The target is ribosome assembly RNA-binding protein YhbY from Gammaproteobacteria, possibly one domain of it.

Target sequence: MITSRQKKLLKARAHTLKPVVITGAAGITAAVIAEIDRALDHHELIKVRINAETGLQRTEWTQVVSAELHADTVQTVGHVVTLYREKPPEPARPRTASGKRSRYTGSSRSRTP

Starting binder, the first incumbent: PESLEEELLRLYERAAAVAKRRGPELEPYYPLLSYLVRRWRRRVRSGAARSISDESIRRRASVAAIVLRHLERAQ

Predicted complex (target, then binder):
């Protein structure tokens, strides 16, 4: 998991971010989890607004989602949780002699859990 | 002895069952927990859970156990 130093740097980066995922009346559903997963893949560092009835419920839901998605919880401010997951580096694209077509990378399997 | 991935599935199943039997206070946990049961059961049955690290499984189990304890005490 991330260190305290990394967490401090991530908090600073997150300061200006707006939530990219907001939970609805149905709470944390399969669709919400998929949305968070995609957002982490694209941005690595995101804010999620988790509308829960109690702080304990929000804390527990955050812990469950973070574990399921292999993410770190950077901080929680009110209803907004900052999550981080380093995405794998993009495979290097070999240059071709002609400069034609991109090559499909060697990864053949979905990385979804 | 049960594998780590089977132990985790059992924890999720227990937590979901408790949440399902509760009134309005705990009912909001059920969509998330039922999703985890379905997702993890599929991974175990397909063999996909074997590719998930023991560390990741233990983290999930630790969190599931905390939630289960909370749900059981709310009775």
């Amino acid at each position: 998991m991330i260190t305290s130093r990394q967490k401090k740097l991530l908090k600073a980066r997150a300061h200006t971010l707006k939530p990219v995922v907001i939970t609805g009346a149905a709470g944390i559903t399969a669709a919400v989890i998929a949305e968070i997963d995609r957002a982490l893949d694209h941005h690595e560092l995101i804010k999620v607004r988790i509308n829960a009835e109690t702080g304990l419920q929000r804390t527990e839901w955050t812990q469950v989602v973070s574990a399921e998605l292999h993410a770190d919880t950077v901080q929680t401010v009110g209803h907004v949780v900052t999550l981080y997951r380093e995405k794998p580096p993009e495979p290097a694209r070999p240059r071709t002699a002609s400069g034609k077509r991109s090559r499909y990378t060697g990864s053949s399997r979905s990385r979804t859990p | 002895p049960e594998s780590l991935e089977e132990e985790l599935l059992r924890l999720y199943e227990r937590a979901a069952a408790v949440a399902k039997r509760r009134g309005p206070e705990l009912e909001p946990y059920y969509p998330l927990l039922s999703y985890l049961v379905r997702r993890w059961r599929r991974r175990v049955r397909s063999g996909a859970a074997r590719s998930i690290s023991d560390e990741s499984i233990r983290r999930r189990a630790s969190v599931a156990a905390i939630v289960l304890r909370h749900l059981e005490r709310a009775q």

Every structure and outcome below is computed by a structure prediction model; no assay has measured any of them.

## Mutant 1: R59K, R60L, V63M

Is the combination of R59K, R60L and V63M, all on the binder's helix 3, a favourable change for binding the target? No, it is predicted to be strongly unfavourable, and the incumbent stays. In the incumbent, Arg59 hydrogen-bonds to the backbone of target Ala71, Arg60 grips Ala67 and Glu68 with hydrogen bonds and a salt bridge, and Val63 rests on Gln63 and Val64. The mutant has no reliable predicted placement. Leucine's lack of charge at 60 may contribute, but the three mutations can't be separated.

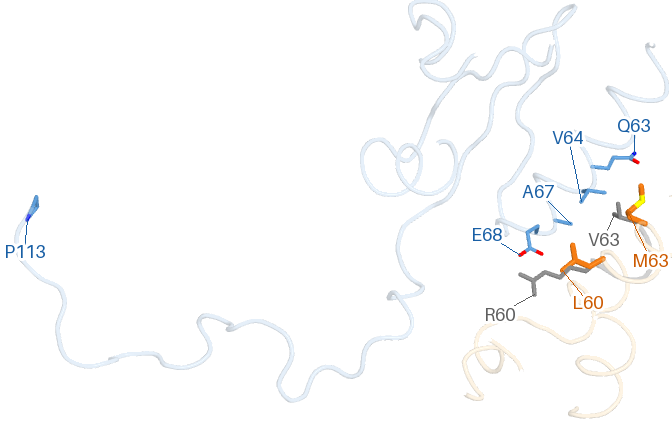
Close-up of R60L and V63M near target residues Gln63, Val64, Ala67 and Glu68, with the old side chains gray, the new ones orange and the target's residues blue. Here and below, any dashes link polar atoms that lie close in one sampled model; the discussion ignores those that don't recur across predictions.

## Mutant 2: R60V

Relative to the incumbent, is the R60V mutant a tighter or a looser binder? Much looser, by prediction, so the incumbent is unchanged. This mutation stands alone. Binder Arg60, on helix 3, hydrogen-bonds to the backbone of target Ala67 and Glu68 and pairs its positive charge with Glu68's negative one. With valine there, the model finds no dependable pose. The likely reason is that valine's side chain is uncharged and can't hydrogen-bond.

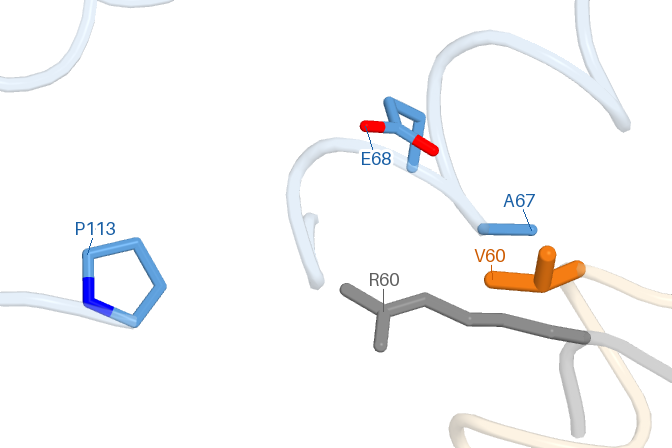
Close-up of R60V, with target residues Ala67, Glu68 and Pro113 drawn.

## Mutant 3: Y29N, R59S, R60Y

Do Y29N on helix 2 and R59S and R60Y on helix 3 make the association less stable? Yes, much less stable in the model's estimate, and the incumbent is kept. Binder Tyr29 lies against target Gln57, Glu60 and Trp61 and hydrogen-bonds to Glu60, while Arg59 and Arg60 hold the stretch from Ala67 to Ala71. None of these contacts can be traced in the mutant, whose pose is uncertain. Two positive charges and an aromatic ring go at once, which may explain the drop, though not which loss matters most.

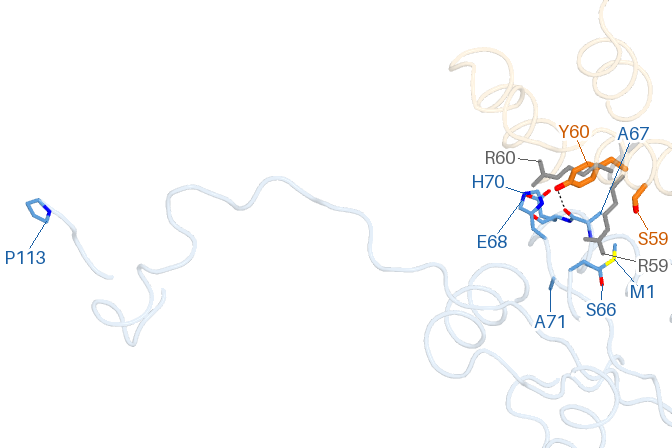
Close-up of R59S and R60Y, with target residues including Ser66, Ala67, Glu68 and Ala71 drawn.

## Mutant 4: P31F, R60H, V63F

If we introduce P31F on helix 2 with R60H and V63F on helix 3, should we expect the binder to improve? No, a decline is predicted, plain rather than drastic, and the incumbent remains. Phe31 gains contact with target Ala26 and Thr29, where Pro31 has only a light touch on Ala26 and Ile28. Phe63 keeps Val64 but trades Gln63 for Glu60. His60 still lies against Ala67 and Glu68, without Arg60's hydrogen bonds or salt bridge. Binder Tyr35 gains a hydrogen bond to Glu68, yet Leu32 loses Trp61, Leu36 loses Glu68 and Val67 loses Glu60. Perhaps the new contacts don't repay the lost ones.

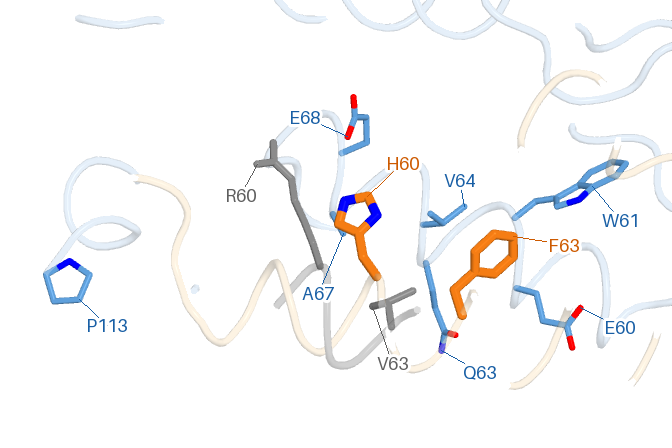
Close-up of P31F's companions R60H and V63F, with target residues including Glu60, Val64, Ala67 and Glu68 drawn.

## Mutant 5: E25R, P31R, Y35A

Is the set E25R, in a loop, with P31R and Y35A on helix 2, favourable for binding? Yes, the prediction is favourable, and this mutant becomes the incumbent. Position 25 goes from a faint contact with target Gln57 to none that lasts, and position 31 still only grazes Ala26 and Ile28. Ala35 keeps Ala30 but gives up Ile33. Meanwhile binder Arg39, itself unmutated, now reaches Ile33 and Glu68. The smaller alanine may leave room for that arginine, though the three mutations are never tested apart.

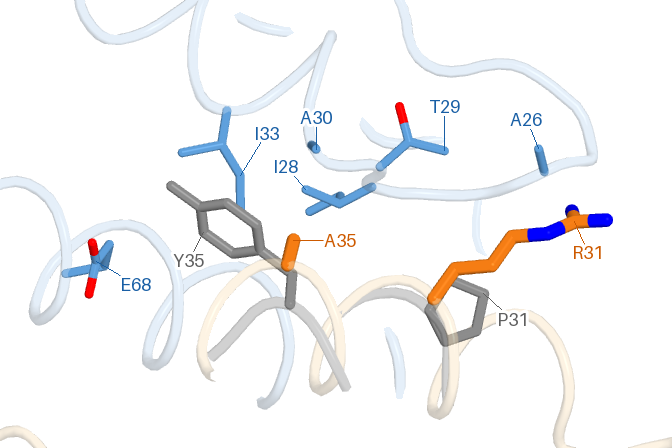
Close-up of Y35A and P31R, with target residues including Ala26, Ala30, Ile33 and Glu68 drawn.

## Mutant 6: V63A

Is the V63A mutant a tighter or a looser binder than the incumbent? Tighter, by prediction, and it takes over as the incumbent. Ala63, on helix 3, still touches target Gln63 and Val64, just as Val63 does. The new feature is nearby: binder Arg59 gains a hydrogen bond to Ser66. A smaller side chain at 63 seems to cost little here and may let its neighbour settle better.

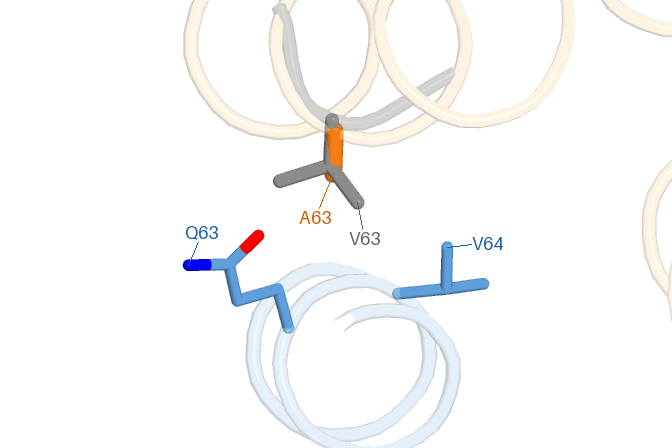
Close-up of V63A, the old binder laid onto the new pose, with target residues Gln63 and Val64 drawn.

## Mutant 7: Y29L

Does Y29L make the association less stable? Yes, far less stable as modelled, so the incumbent holds. Tyr29, on helix 2, lies against target Gln57 and Trp61 and hydrogen-bonds to Glu60. With Leu29 the model commits to no pose. Leucine is greasy enough for a hydrophobic contact, but it has neither the aromatic ring nor the hydroxyl group, and that is the probable reason.

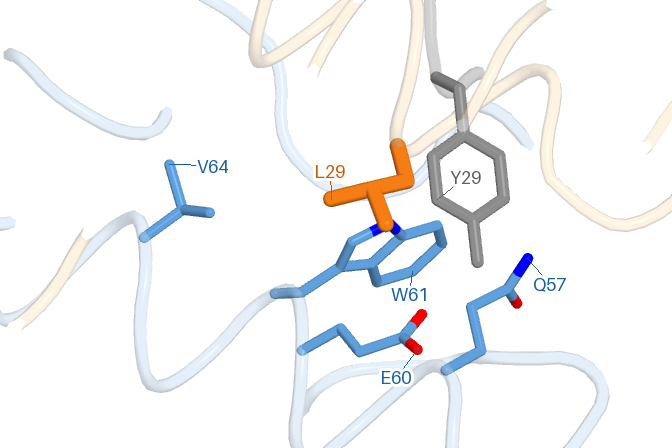
Close-up of Y29L, with target residues Gln57, Glu60, Trp61 and Val64 drawn.

## Mutant 8: R31K, L36A, R58M

If we introduce R31K and L36A on helix 2 and R58M on helix 3, should the binder improve? No, a steep decline is expected, and the incumbent stays. Arg31 now rests on target Ala26, Leu36 covers Val64 and Glu68, and Arg58 has no lasting contact. The mutant's pose is too uncertain to read. Alanine offers less hydrophobic surface than leucine at 36, a plausible contribution, but no mutant tests it alone.

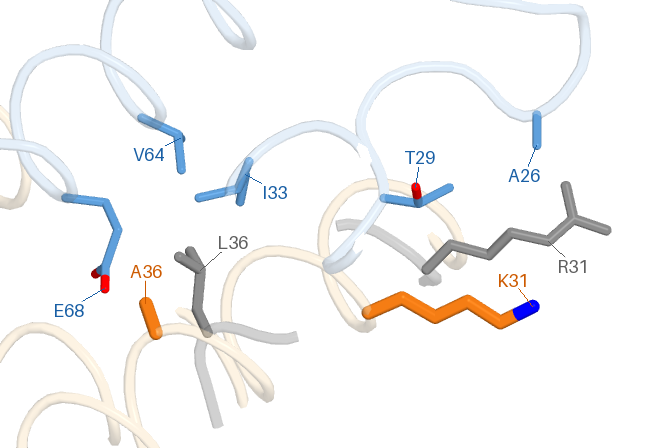
Close-up of L36A and R31K, with target residues including Ala26, Val64 and Glu68 drawn.

## Mutant 9: Y29I, R39F, I66V

Are Y29I and R39F on helix 2, together with I66V on helix 3, favourable? No, they are predicted to be very unfavourable, and the incumbent is retained. Tyr29 has the contacts described for Y29L. Arg39 lies along target Ile33 and forms salt bridges with Asp37 and Glu68; Ile66 only skims Glu60 and Gln63. No trustworthy pose replaces these. Phenylalanine can't supply arginine's charge, which may matter, but the blame remains shared.

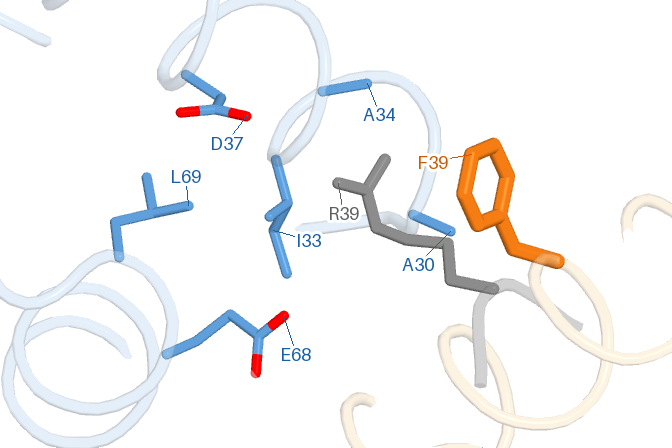
Close-up of R39F, with target residues including Ile33, Asp37 and Glu68 drawn.

## Mutant 10: R39L

Relative to the incumbent, does R39L alone give a tighter or a looser binder? Much looser, the model predicts, and the incumbent stands. Leu39 makes only marginal contact with target Ile33 and Glu68, and both salt bridges, to Asp37 and Glu68, are gone. Binder Tyr29 picks up contact with Glu60, which doesn't offset the loss. An uncharged side chain beside two acidic residues is the likely problem.

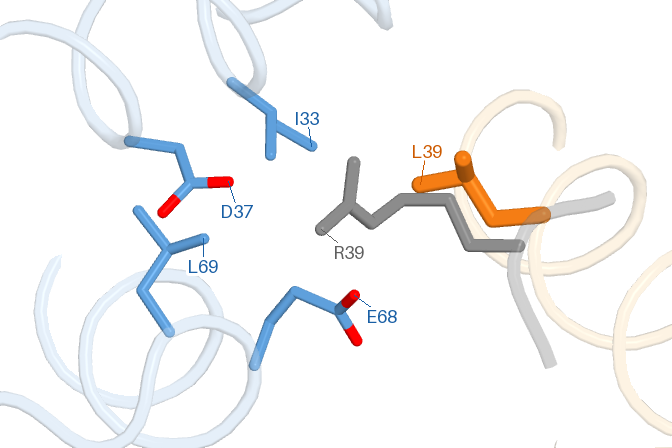
Close-up of R39L, with target residues Ile33, Asp37, Glu68 and Leu69 drawn.

## Mutant 11: D54N

Does D54N, on helix 3, make the association less stable? No, predicted stability is about the same, and the incumbent is not replaced. Neither Asp54 nor Asn54 has a steady target contact. The salt bridge between binder Arg39 and target Asp37 disappears from the model, yet the ranking hardly moves; the contacts don't say why.

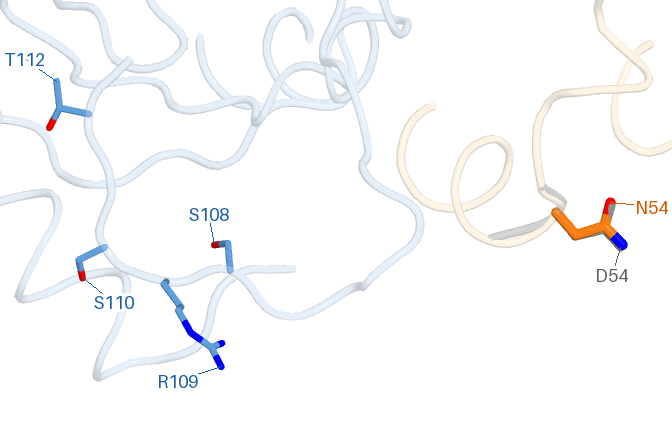
Close-up of D54N, with target residues Ser108, Arg109, Ser110 and Thr112 drawn.

## Mutant 12: S3Y, S51W, R60Y

With S3Y and S51W in loops and R60Y on helix 3, should we expect improvement? No, a large decline is predicted, and the incumbent carries on. Ser3 and Ser51 have no steady target contact, whereas Arg60 hydrogen-bonds to the backbone of Ala67 and Glu68. The mutant yields no firm pose. Losing arginine's charge is a reasonable suspect, but the two new loop aromatics can't be cleared.

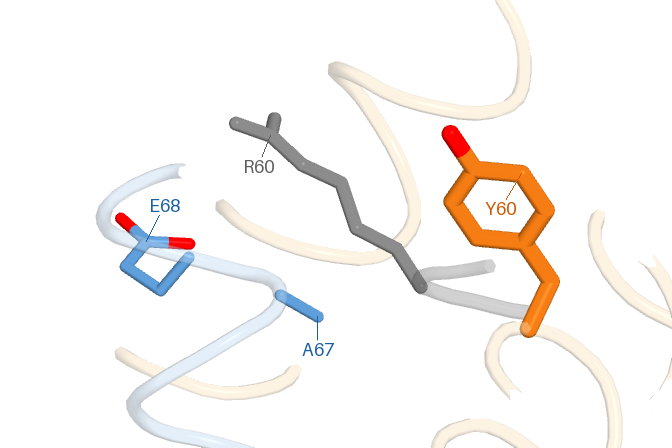
Close-up of R60Y, with target residues Ala67 and Glu68 drawn.

## Mutant 13: S51R, I52F, R60I

Is the trio of S51R and I52F, in a loop, and R60I, on helix 3, favourable? No, it is predicted to be highly unfavourable, so the incumbent remains. Positions 51 and 52 lack steady target contacts before and after. Ile60 keeps only a trace of contact with Ala67, the binder shifts, and Arg59 loses its hydrogen bond to Ser66. Isoleucine, like valine, can't replace arginine's polar contacts, which probably contributes.

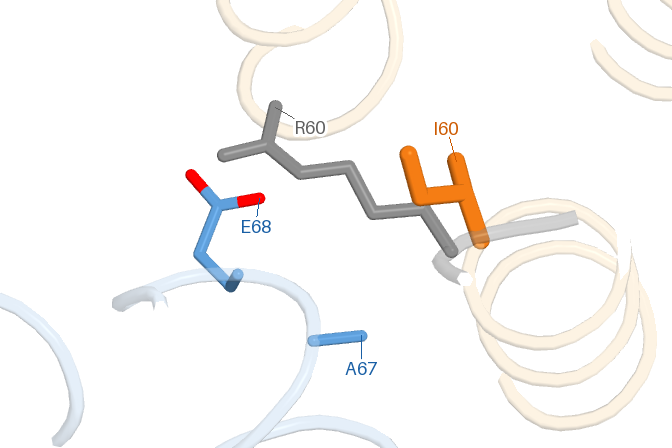
Close-up of R60I, with target residues Ala67 and Glu68 drawn.

## Mutant 14: E72Q

Is the E72Q mutant, changed near the end of helix 3, tighter or looser than the incumbent? Neither; predicted affinity is about equal, and the incumbent is kept. Residue 72 has no steady target contact as glutamate or glutamine. Arg39's salt bridge to target Asp37 again vanishes without a noticeable penalty.

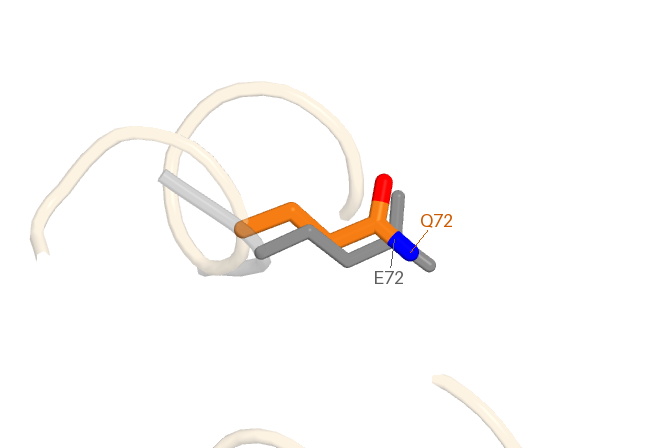
Close-up of E72Q, with no target residue close enough to be drawn.

## Mutant 15: P28Q, A35Y, I66V

Do P28Q and A35Y on helix 2, with I66V on helix 3, make the association less stable? Yes, much less stable by prediction, and the incumbent survives. Pro28 lies against target Trp61, Ala35 against Ala30, and Ile66 barely meets Glu60 and Gln63. The mutant has no settled pose. Polar glutamine may suit Trp61 less well than proline, but A35Y, which restores the starting tyrosine, could also contribute.

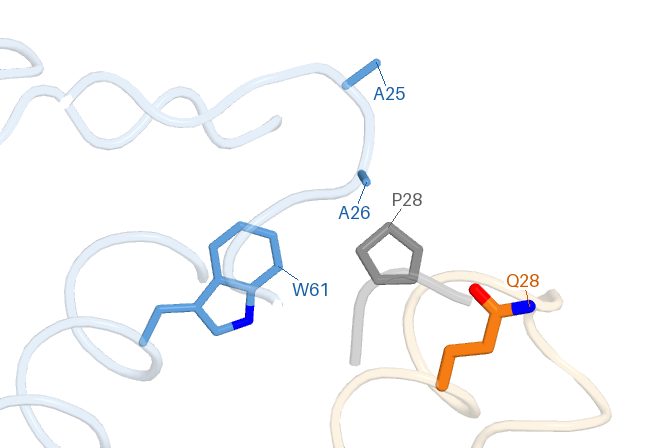
Close-up of P28Q, laid onto the earlier design's pose, with target residues Ala25, Ala26 and Trp61 drawn.

## Mutant 16: R14Q, S51R, E55R

If we introduce R14Q on helix 1, S51R in a loop and E55R on helix 3, should the binder improve? No, no meaningful change is expected, and the incumbent stays. None of the three positions has a steady target contact before or after, which fits the flat result even though charges change at all of them.

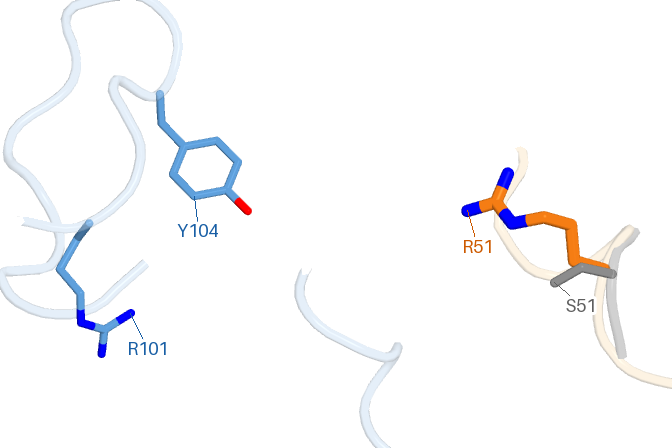
Close-up of S51R, with target residues Arg101 and Tyr104 drawn.

## What this target wants from a binder

The best design overall is the incumbent set by V63A. It carries E25R, P31R, Y35A and V63A, and is predicted to bind better than the start.

Final binder: PESLEEELLRLYERAAAVAKRRGPRLEPYYRLLSALVRRWRRRVRSGAARSISDESIRRRASAAAIVLRHLERAQ

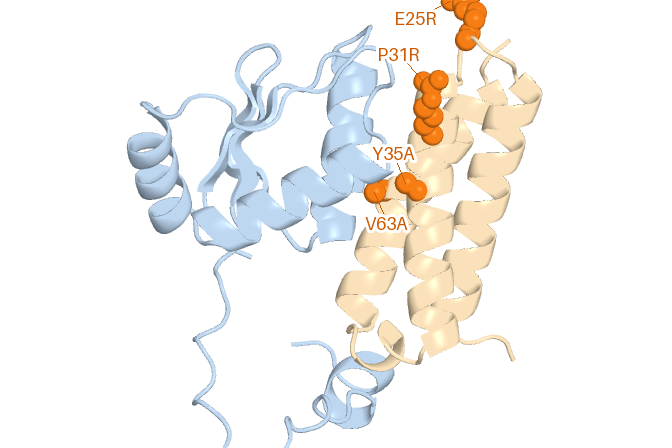
The whole final complex, target pale blue and binder pale orange, with side chains that differ from the start as orange spheres.

The predictions favor arginine at binder positions 39 and 60, where target Glu68 and the backbone around it offer polar partners. Leucine at 39 and valine at 60 each fail alone, and every other replacement tried there also fares worse, though in company. Tyrosine suits position 29, beside Trp61 and Glu60; leucine alone is not enough.

Small side chains look best where the helices sit close to the target. Alanine at 63 helps by itself; alanine at 35 helps only as part of a set. Keeping Pro28, Leu36 and Arg59 is prudent, since the mutants that change them do worse, but none is tested alone.

Positions 54 and 72 tolerate the single mutations tried, and 14, 51 and 55 tolerate theirs together. What to avoid, then, is trading the key arginines or Tyr29 for greasy side chains, or adding bulk at 63.